Designing a minibinder against the Enterocin A immunity protein

The target is the Enterocin A immunity protein from Streptococcus.

Target sequence: MSALKWFSGGKNRKKEAVRILDLLIASHAQGYNQSQHFIKVLHQYQDELQSNGTSVPLIISRINVELASVLKEGKITVTPQESDYLKQLRAVSNIRYGY

Starting binder sequence: SSSDGILLVEVSGTAEKDGKTLRVRVKAEADDEEEAYSNYYLAKVIVENLVSPFEDGDPKDVKAFIKFLKEIAEKHGFEFEVEI

Computed backbone of the complex, before any changes:
């Protein structure tokens, strides 16, 4: 049923990344120990992704690295659900590899 | 603590496109296992996220991305080596 989102081209990859970022932002904002820096970084990259018509895999790869760096630098704790969202975001970047 | 010695973390990867081979290697030191796992995670994300842009990206964009990755690695005290 939902296989169509894999074959709508780069627009589906962009939409999937934006959707995952929305989930991350919403989940983290609900948390008791939320990091405003992390939320700000998530918003910034979501905006970049929405406004950019080029190199979507490159932008997503930059986001993945930046998020990992921010989490390490700030010693930010994420929930298991947020960790899964981060895995999904990395998978969007790597879909082209085997896909 | 220094009593446990220095742990070495190294992550590497390769990618190929159009007869060109990308090689990347990230090295980090850690004082304990917790830091080593933290360093490993970031190093792994760096390596994994270089492969996709190399295979699909504009060469100009890949070069800028490698510079970005080097800056991230340097922020965390990692060694970062890339060969094309």
């Amino acid at each position: 049923m939902s296989a169509l989102k894999w074959f709508s081209g780069g627009k589906n990859r962009k939409k999937e990344a934006v959707r995952i970022l929305d989930l991350l932002i919403a989940s983290h904002a609900q948390g008791y120990n939320q990091s405003q820096h992390f939320i700000k970084v998530l918003h910034q990259y979501q905006d970049e992704l929405q406004s950019n018509g080029t190199s979507v895999p490159l932008i997503i790869s930059r986001i993945n690295v930046e998020l990992a760096s921010v989490l390490k630098e700030g010693k930010i704790t994420v929930t298991p659900q947020e960790s899964d969202y981060l895995k999904q975001l990395r998978a969007v970047s790597n879909i082209r590899y085997g896909y | 603590s220094s009593s446990d010695g220095i742990l070495l973390v190294e992550v590497s990867g390769t990618a190929e496109k159009d007869g060109k081979t990308l090689r990347v290697r990230v090295k980090a030191e850690a004082d304990d296992e917790e830091e080593a796992y933290s360093n490993y995670y970031l190093a792994k994300v760096i390596v994994e996220n270089l492969v996709s842009p190399f295979e699909d990206g504009d060469p100009k964009d890949v070069k800028a991305f490698i510079k970005f990755l080097k800056e991230i690695a340097e922020k965390h005290g990692f060694e970062f080596e890339v060969e094309i």

All structures and effects on binding described here are computed predictions, not laboratory measurements.

The first mutant is L42Q+F65M, and versus the starting design it is predicted to be the weaker binder. On the binder's first helix, Q42 keeps leucine's contacts with target A68, S69 and K72 and adds a hydrogen bond to the S69 backbone. On its second helix, M65 lies against target L58, S61 and R62, as phenylalanine does. Binder P53, however, loses touch with target L58. Neither mutation can be blamed separately, and both are dropped.

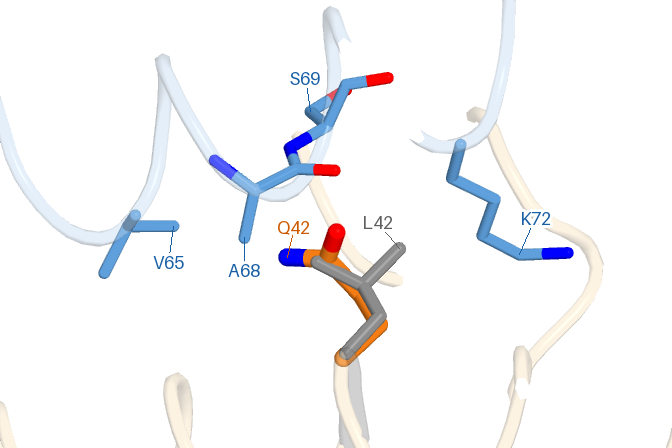
L42Q beside target V65, A68, S69 and K72, with the old side chain in gray, the new one in orange and target residues in blue. The close-ups each come from a single predicted structure, whose polar contacts are dashed; the description keeps to bonds found in a majority of the models.

All told, the F65Q mutant is expected to bind about as well as the starting design. Glutamine stays against target L58 and replaces the ring's packing on S61 and R62 with hydrogen bonds. Contacts lapse elsewhere, including the salt bridge from binder D56 to target R96. The polar gains may roughly offset the losses, and F65 stays.

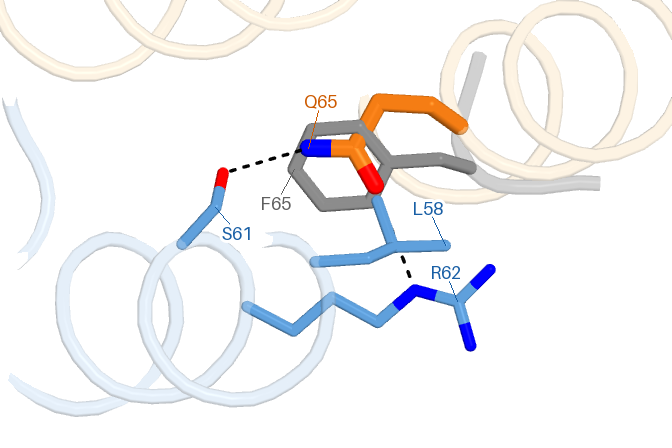
F65Q with target L58, S61 and R62.

Next comes S52N+P53V, a predicted improvement on the starting design. Late in the first helix, N52 gives up serine's hydrogen bond to the backbone of target S93, while V53 takes over proline's contact with target L58. Binder E55 also loses its salt bridge to target R96. These contacts do not explain the gain. Proline fits poorly within helices, so removing it may help, though that mutation is not tested alone. Both are carried forward.

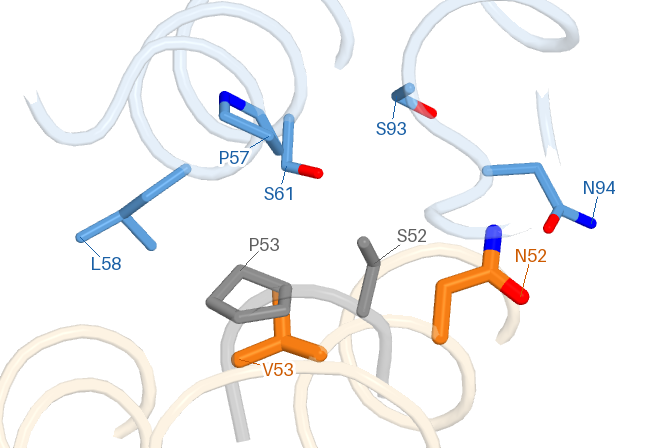
S52N+P53V near target P57, L58, S61, S93 and N94.

For N39Y, computed affinity is lower than that of the best design so far. Asparagine at this first-helix position hydrogen-bonds to target K72, whereas tyrosine only rests against it. Binder H76 picks up a hydrogen bond to the same lysine, apparently without making up the difference. A compact polar group may suit the lysine's charged tip better than a ring does, and N39 remains.

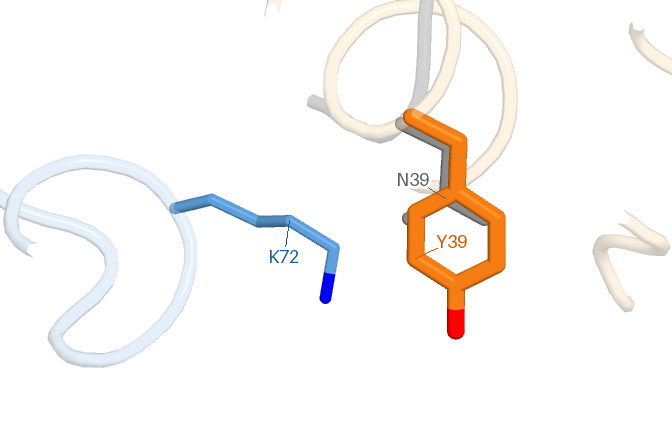
N39Y next to target K72.

Under N49Q, predicted affinity for the target goes up. In the best design so far, N49 on the first helix touches target S61 and V65 and hydrogen-bonds to S93. Glutamine keeps all this, adds hydrogen bonds to target S61 and N64, and packs against N64. Binder N52 also gains a hydrogen bond to target S93. The extra methylene probably brings the amide within easier reach of its polar partners. Q49 is adopted.

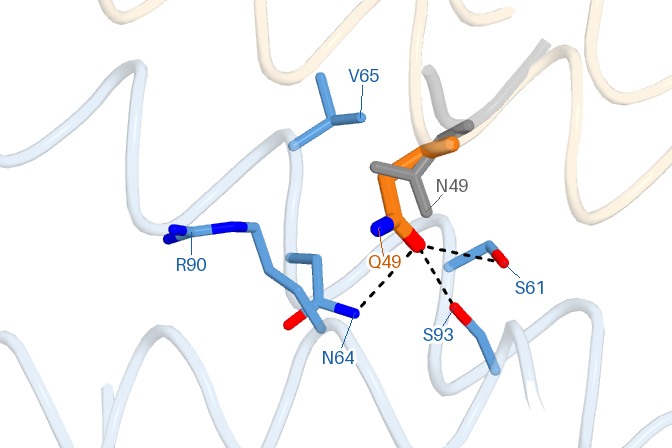
N49Q among target S61, N64, V65, R90 and S93.

Versus the best design so far, the I46Y mutant is modelled as the weaker binder. Isoleucine on the first helix only grazes target V65, and tyrosine makes fuller contact, but binder F78 comes away from target K72. The ring may gain its local contact at the expense of the wider fit, so the mutation is left behind.

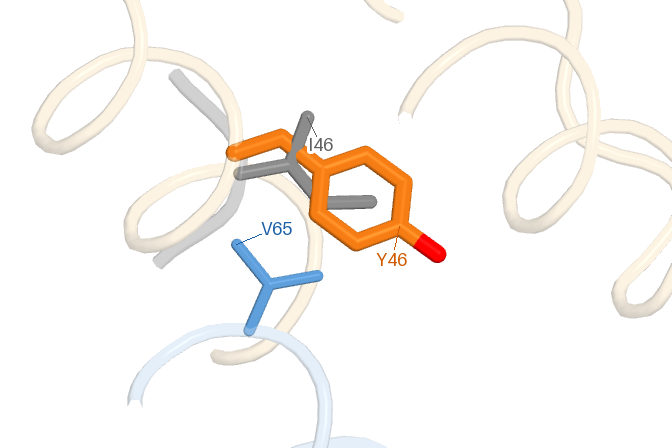
I46Y beside target V65.

Taken together, L42S+D56N+H76Y is predicted to bind far more weakly. S42 trades leucine's packing for a hydrogen bond to the backbone of target A68, N56 loses already faint contacts, and Y76 on the second helix gives up histidine's hydrogen bond to target S69 while forming a backbone one with K72. Some contacts appear elsewhere, but binder E48 loses its salt bridge to target R90, and binder Q49 its hydrogen bond to target N64. The changes spread too widely to assign to one mutation, and none is kept.

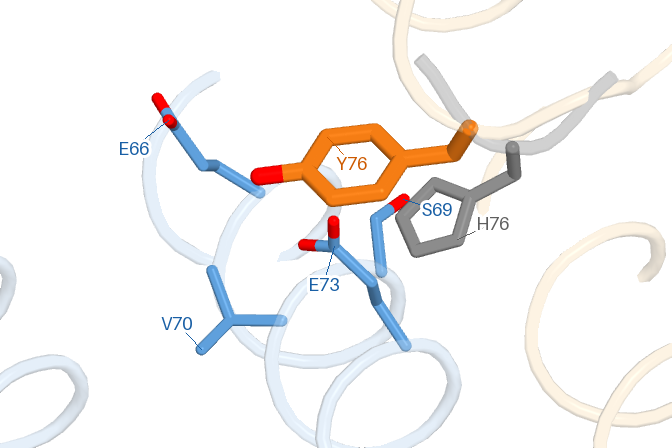
H76Y with target E66, S69, V70 and E73, the old binder laid onto the new pose.

The G57L+A64E mutant brings no clear predicted change from the best design so far. Neither original residue has a lasting contact with the target. L57, in the loop between the helices, now reaches the nonpolar target residues P57 and L58, while E64 on the second helix merely brushes L58. A chemically sensible new contact does not guarantee a gain, and the pair is set aside.

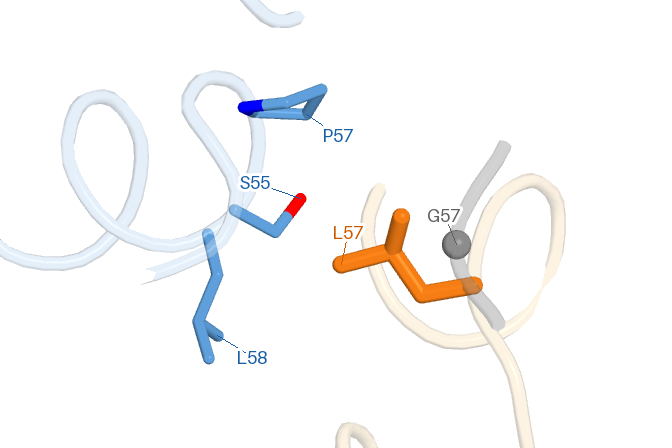
G57L near target S55, P57 and L58.

For S38E, modelled affinity is similar to that of the best design so far. Serine on the first helix touches and hydrogen-bonds to target K72. Glutamate instead forms a salt bridge with target K75, while binder H76 gains a hydrogen bond to target K72. This looks like an even exchange, plausibly because water competes well for surface charges. S38 stays.

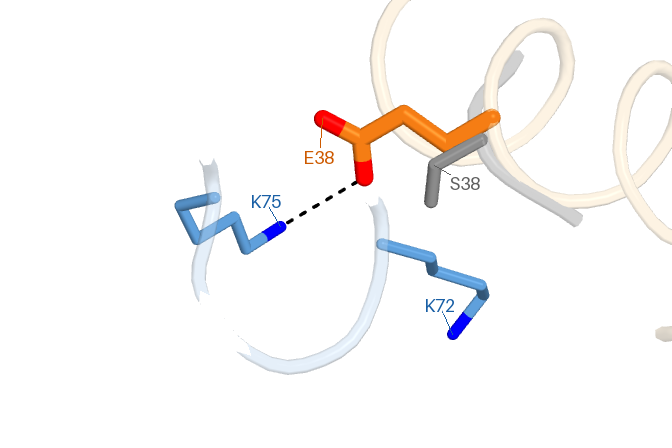
S38E with target K72 and K75.

Under L42N, expected affinity holds about steady. Asparagine still lies against target A68 and K72 and adds hydrogen bonds to the backbone of A68 and S69, while binder F78 loses contact with target K72. Position 42 can thus accept a polar side chain of roughly leucine's size, perhaps because backbone bonds repay the lost packing. With no gain, L42 remains.

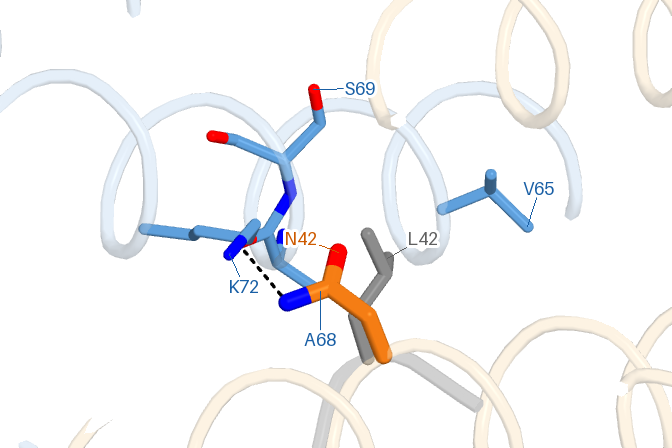
L42N beside target V65, A68, S69 and K72.

Versus the best design so far, G57L+H76N is predicted to be about an equally good binder. L57 again meets target P57 and L58. Histidine at binder position 76 spans target S69, K72 and E73, whereas the smaller asparagine touches and hydrogen-bonds to K72 alone. The mutations could each be neutral or could cancel, and this mutant is not taken forward.

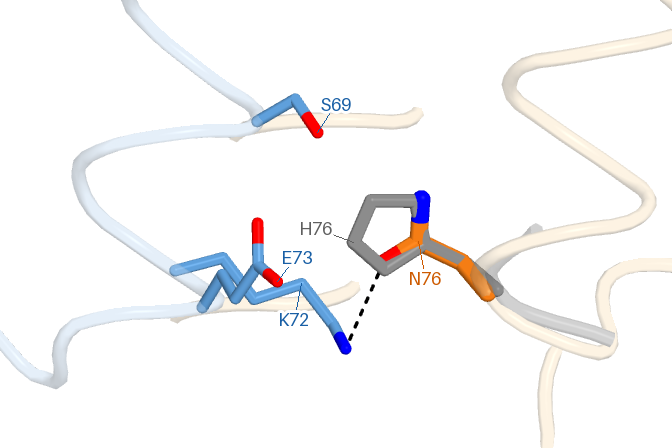
H76N with target S69, K72 and E73.

All told, the L69W mutant is expected to bind far more weakly. Leucine on the second helix sits against target V65, which binder Q49, F68 and I72 also surround. With tryptophan, the binder cannot be placed reliably on the target, so there are no new contacts to interpret. The likeliest reading is that the large ring does not fit this crowded spot. L69 is retained.

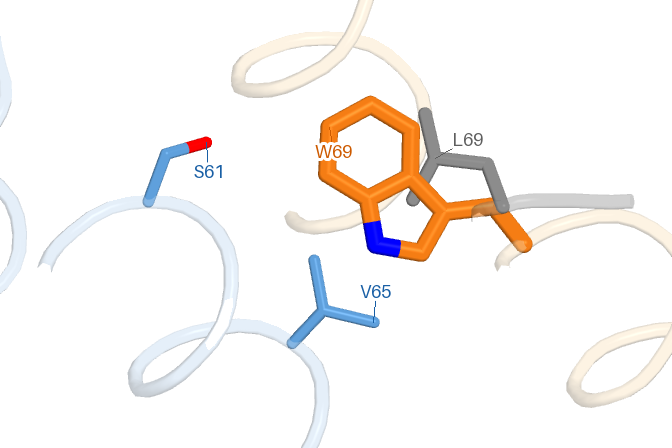
L69W near target S61 and V65.

Next is L42F+F65W+K75E, a large predicted regression from the best design so far. Here too the bound arrangement is uncertain. The mutations enlarge the side chains facing target A68 and L58 and reverse the charge of binder K75, which otherwise forms a salt bridge with target E73. Crowding and charge repulsion are both plausible causes, but they cannot be separated. All three mutations are discarded.

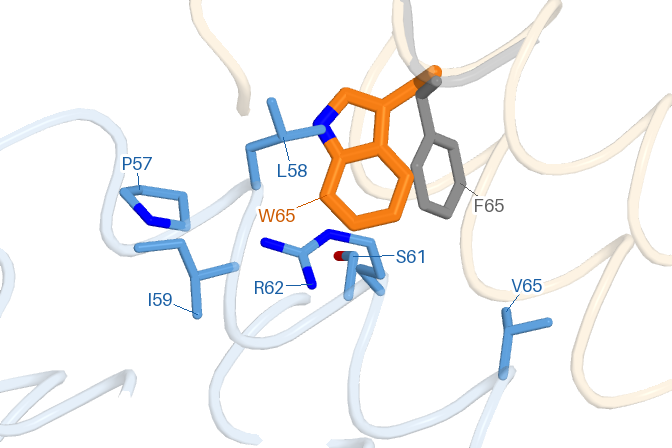
F65W with target P57, L58, I59, S61, R62 and V65, the mutant laid onto the earlier design's pose.

For V45L+I46M+G57L, computed affinity is higher than that of the best design so far. On the first helix, V45 touches target N64, V65, A68 and R90, but L45 keeps only R90. M46, like isoleucine, just grazes target V65, and L57 adds packing against target P57 and L58. The polar links from binder E48, Q49 and N52 to target R90, N64 and S93, respectively, disappear. The contacts do not readily explain the gain, especially as G57L brings none in its earlier pairings. All three mutations go forward together.

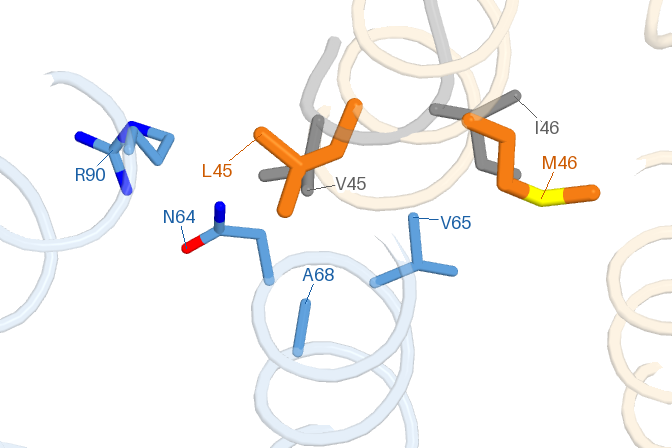
V45L+I46M with target N64, V65, A68 and R90.

Under S38Y+L42Y, predicted affinity goes down sharply. Y38 leans on target K72 and hydrogen-bonds to the backbone of A68. Y42 keeps leucine's contacts and adds packing and a backbone hydrogen bond at target V65. Meanwhile, binder Y41, I72 and H76 lose their packing against target A68, S69 and K72, respectively. The two rings, a helical turn apart, may hold their neighbours off the target. Neither is kept.

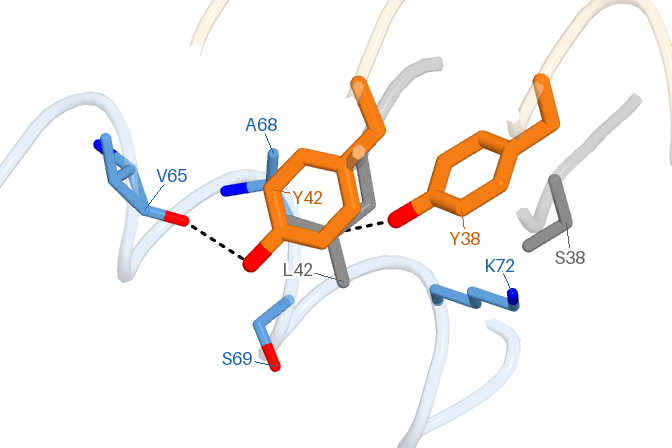
S38Y+L42Y beside target V65, A68, S69 and K72.

Versus the best design so far, L57M+D61E+F68Y is modelled as the weaker binder. M57 preserves the loop's contacts. On the second helix, E61 stays against target L58 and adds a hydrogen bond to S55, while Y68 forms hydrogen bonds with target R62 and E66 but no longer packs against E66. Polar groups must shed water to make such bonds, which may cost more than they return here. No single mutation can be blamed, and the set is dropped.

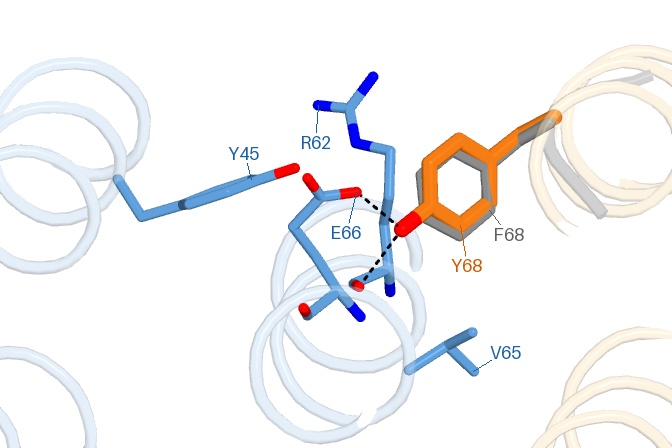
F68Y among target Y45, R62, V65 and E66.

On its own, H76Y is expected to bind the target more weakly. Tyrosine still hydrogen-bonds to target S69 and touches K72, but it loses histidine's contact with E73. Binder I72 also parts from target V65 and S69, and binder F78 from target K72. The longer side chain seems to unsettle this end of the second helix, so H76 stays.

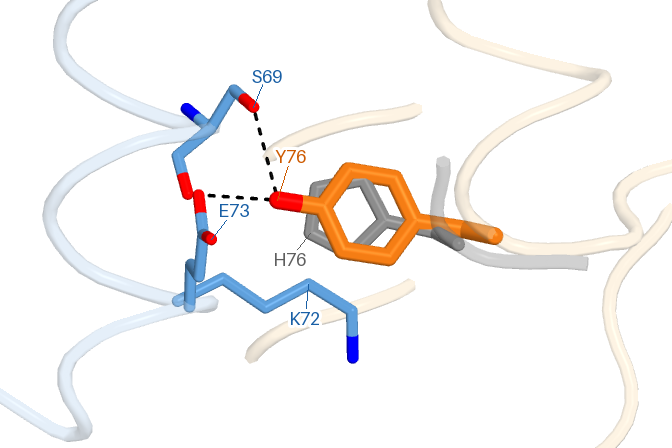
H76Y with target S69, K72 and E73.

The D61L+I72T+K75N mutant is a large predicted step back from the best design so far. All three positions lie on the second helix. L61 touches target L58 just as aspartate does, T72 scarcely reaches target V65 and loses S69, and N75 gives up lysine's faint contacts with target S69 and E73. Losing isoleucine's nonpolar packing is a reasonable suspect, although I72T is never tested alone. The mutations are rejected.

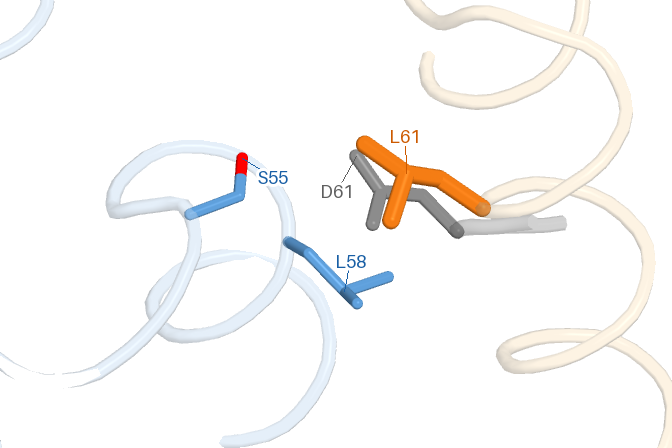
D61L near target S55 and L58.

The best design overall carries V45L+I46M+N49Q+S52N+P53V+G57L. It is predicted to bind far better than the starting design, and its interface is modelled with confidence.

Final binder sequence: SSSDGILLVEVSGTAEKDGKTLRVRVKAEADDEEEAYSNYYLAKLMVEQLVNVFEDLDPKDVKAFIKFLKEIAEKHGFEFEVEI

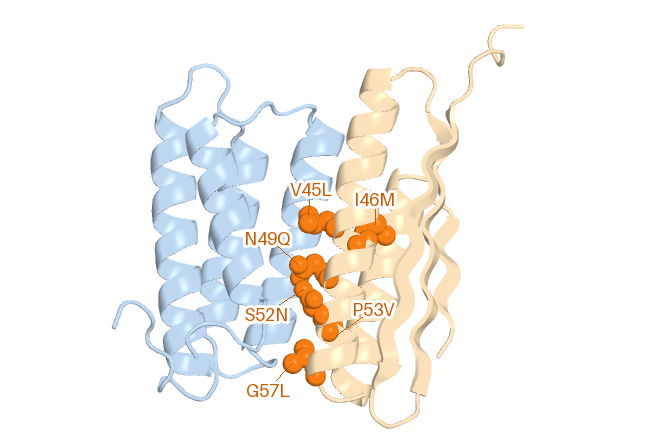
The whole final complex, with the target in pale blue, the binder in pale orange and the side chains that differ from the start as orange spheres.

Against this target, the predictions favor close-fitting nonpolar side chains along the helical surface from target P57 to E73. Binder F68, L69 and I72 gather around target V65, binder L57 and F65 cover target L58, and binder L42 lies against target A68 and S69. There is some latitude, since asparagine at binder position 42 and glutamine at 65 each perform about as well while making hydrogen bonds. Binder L45, M46 and L57 are favored as a group, and N52 and V53 as a pair.

Among the polar positions, the predictions favor glutamine at binder position 49, the only mutation that helps when made alone, with final hydrogen bonds to target S61 and S93. They also favor keeping binder N39 near target K72 and binder H76 near target S69. Binder Y41, which is never varied, supplies a hydrogen bond to target R90.

The main thing to avoid is added aromatic bulk. Tryptophan at binder position 69 is strongly disfavored, tyrosine at 39, 46 or 76 lowers predicted affinity, and paired tyrosines at 38 and 42 lower it sharply. Combinations that shrink binder L42 to serine or I72 to threonine also fare badly. The predictions favor side chains that fit the available space, and an extra contact alone is no sign of a better design.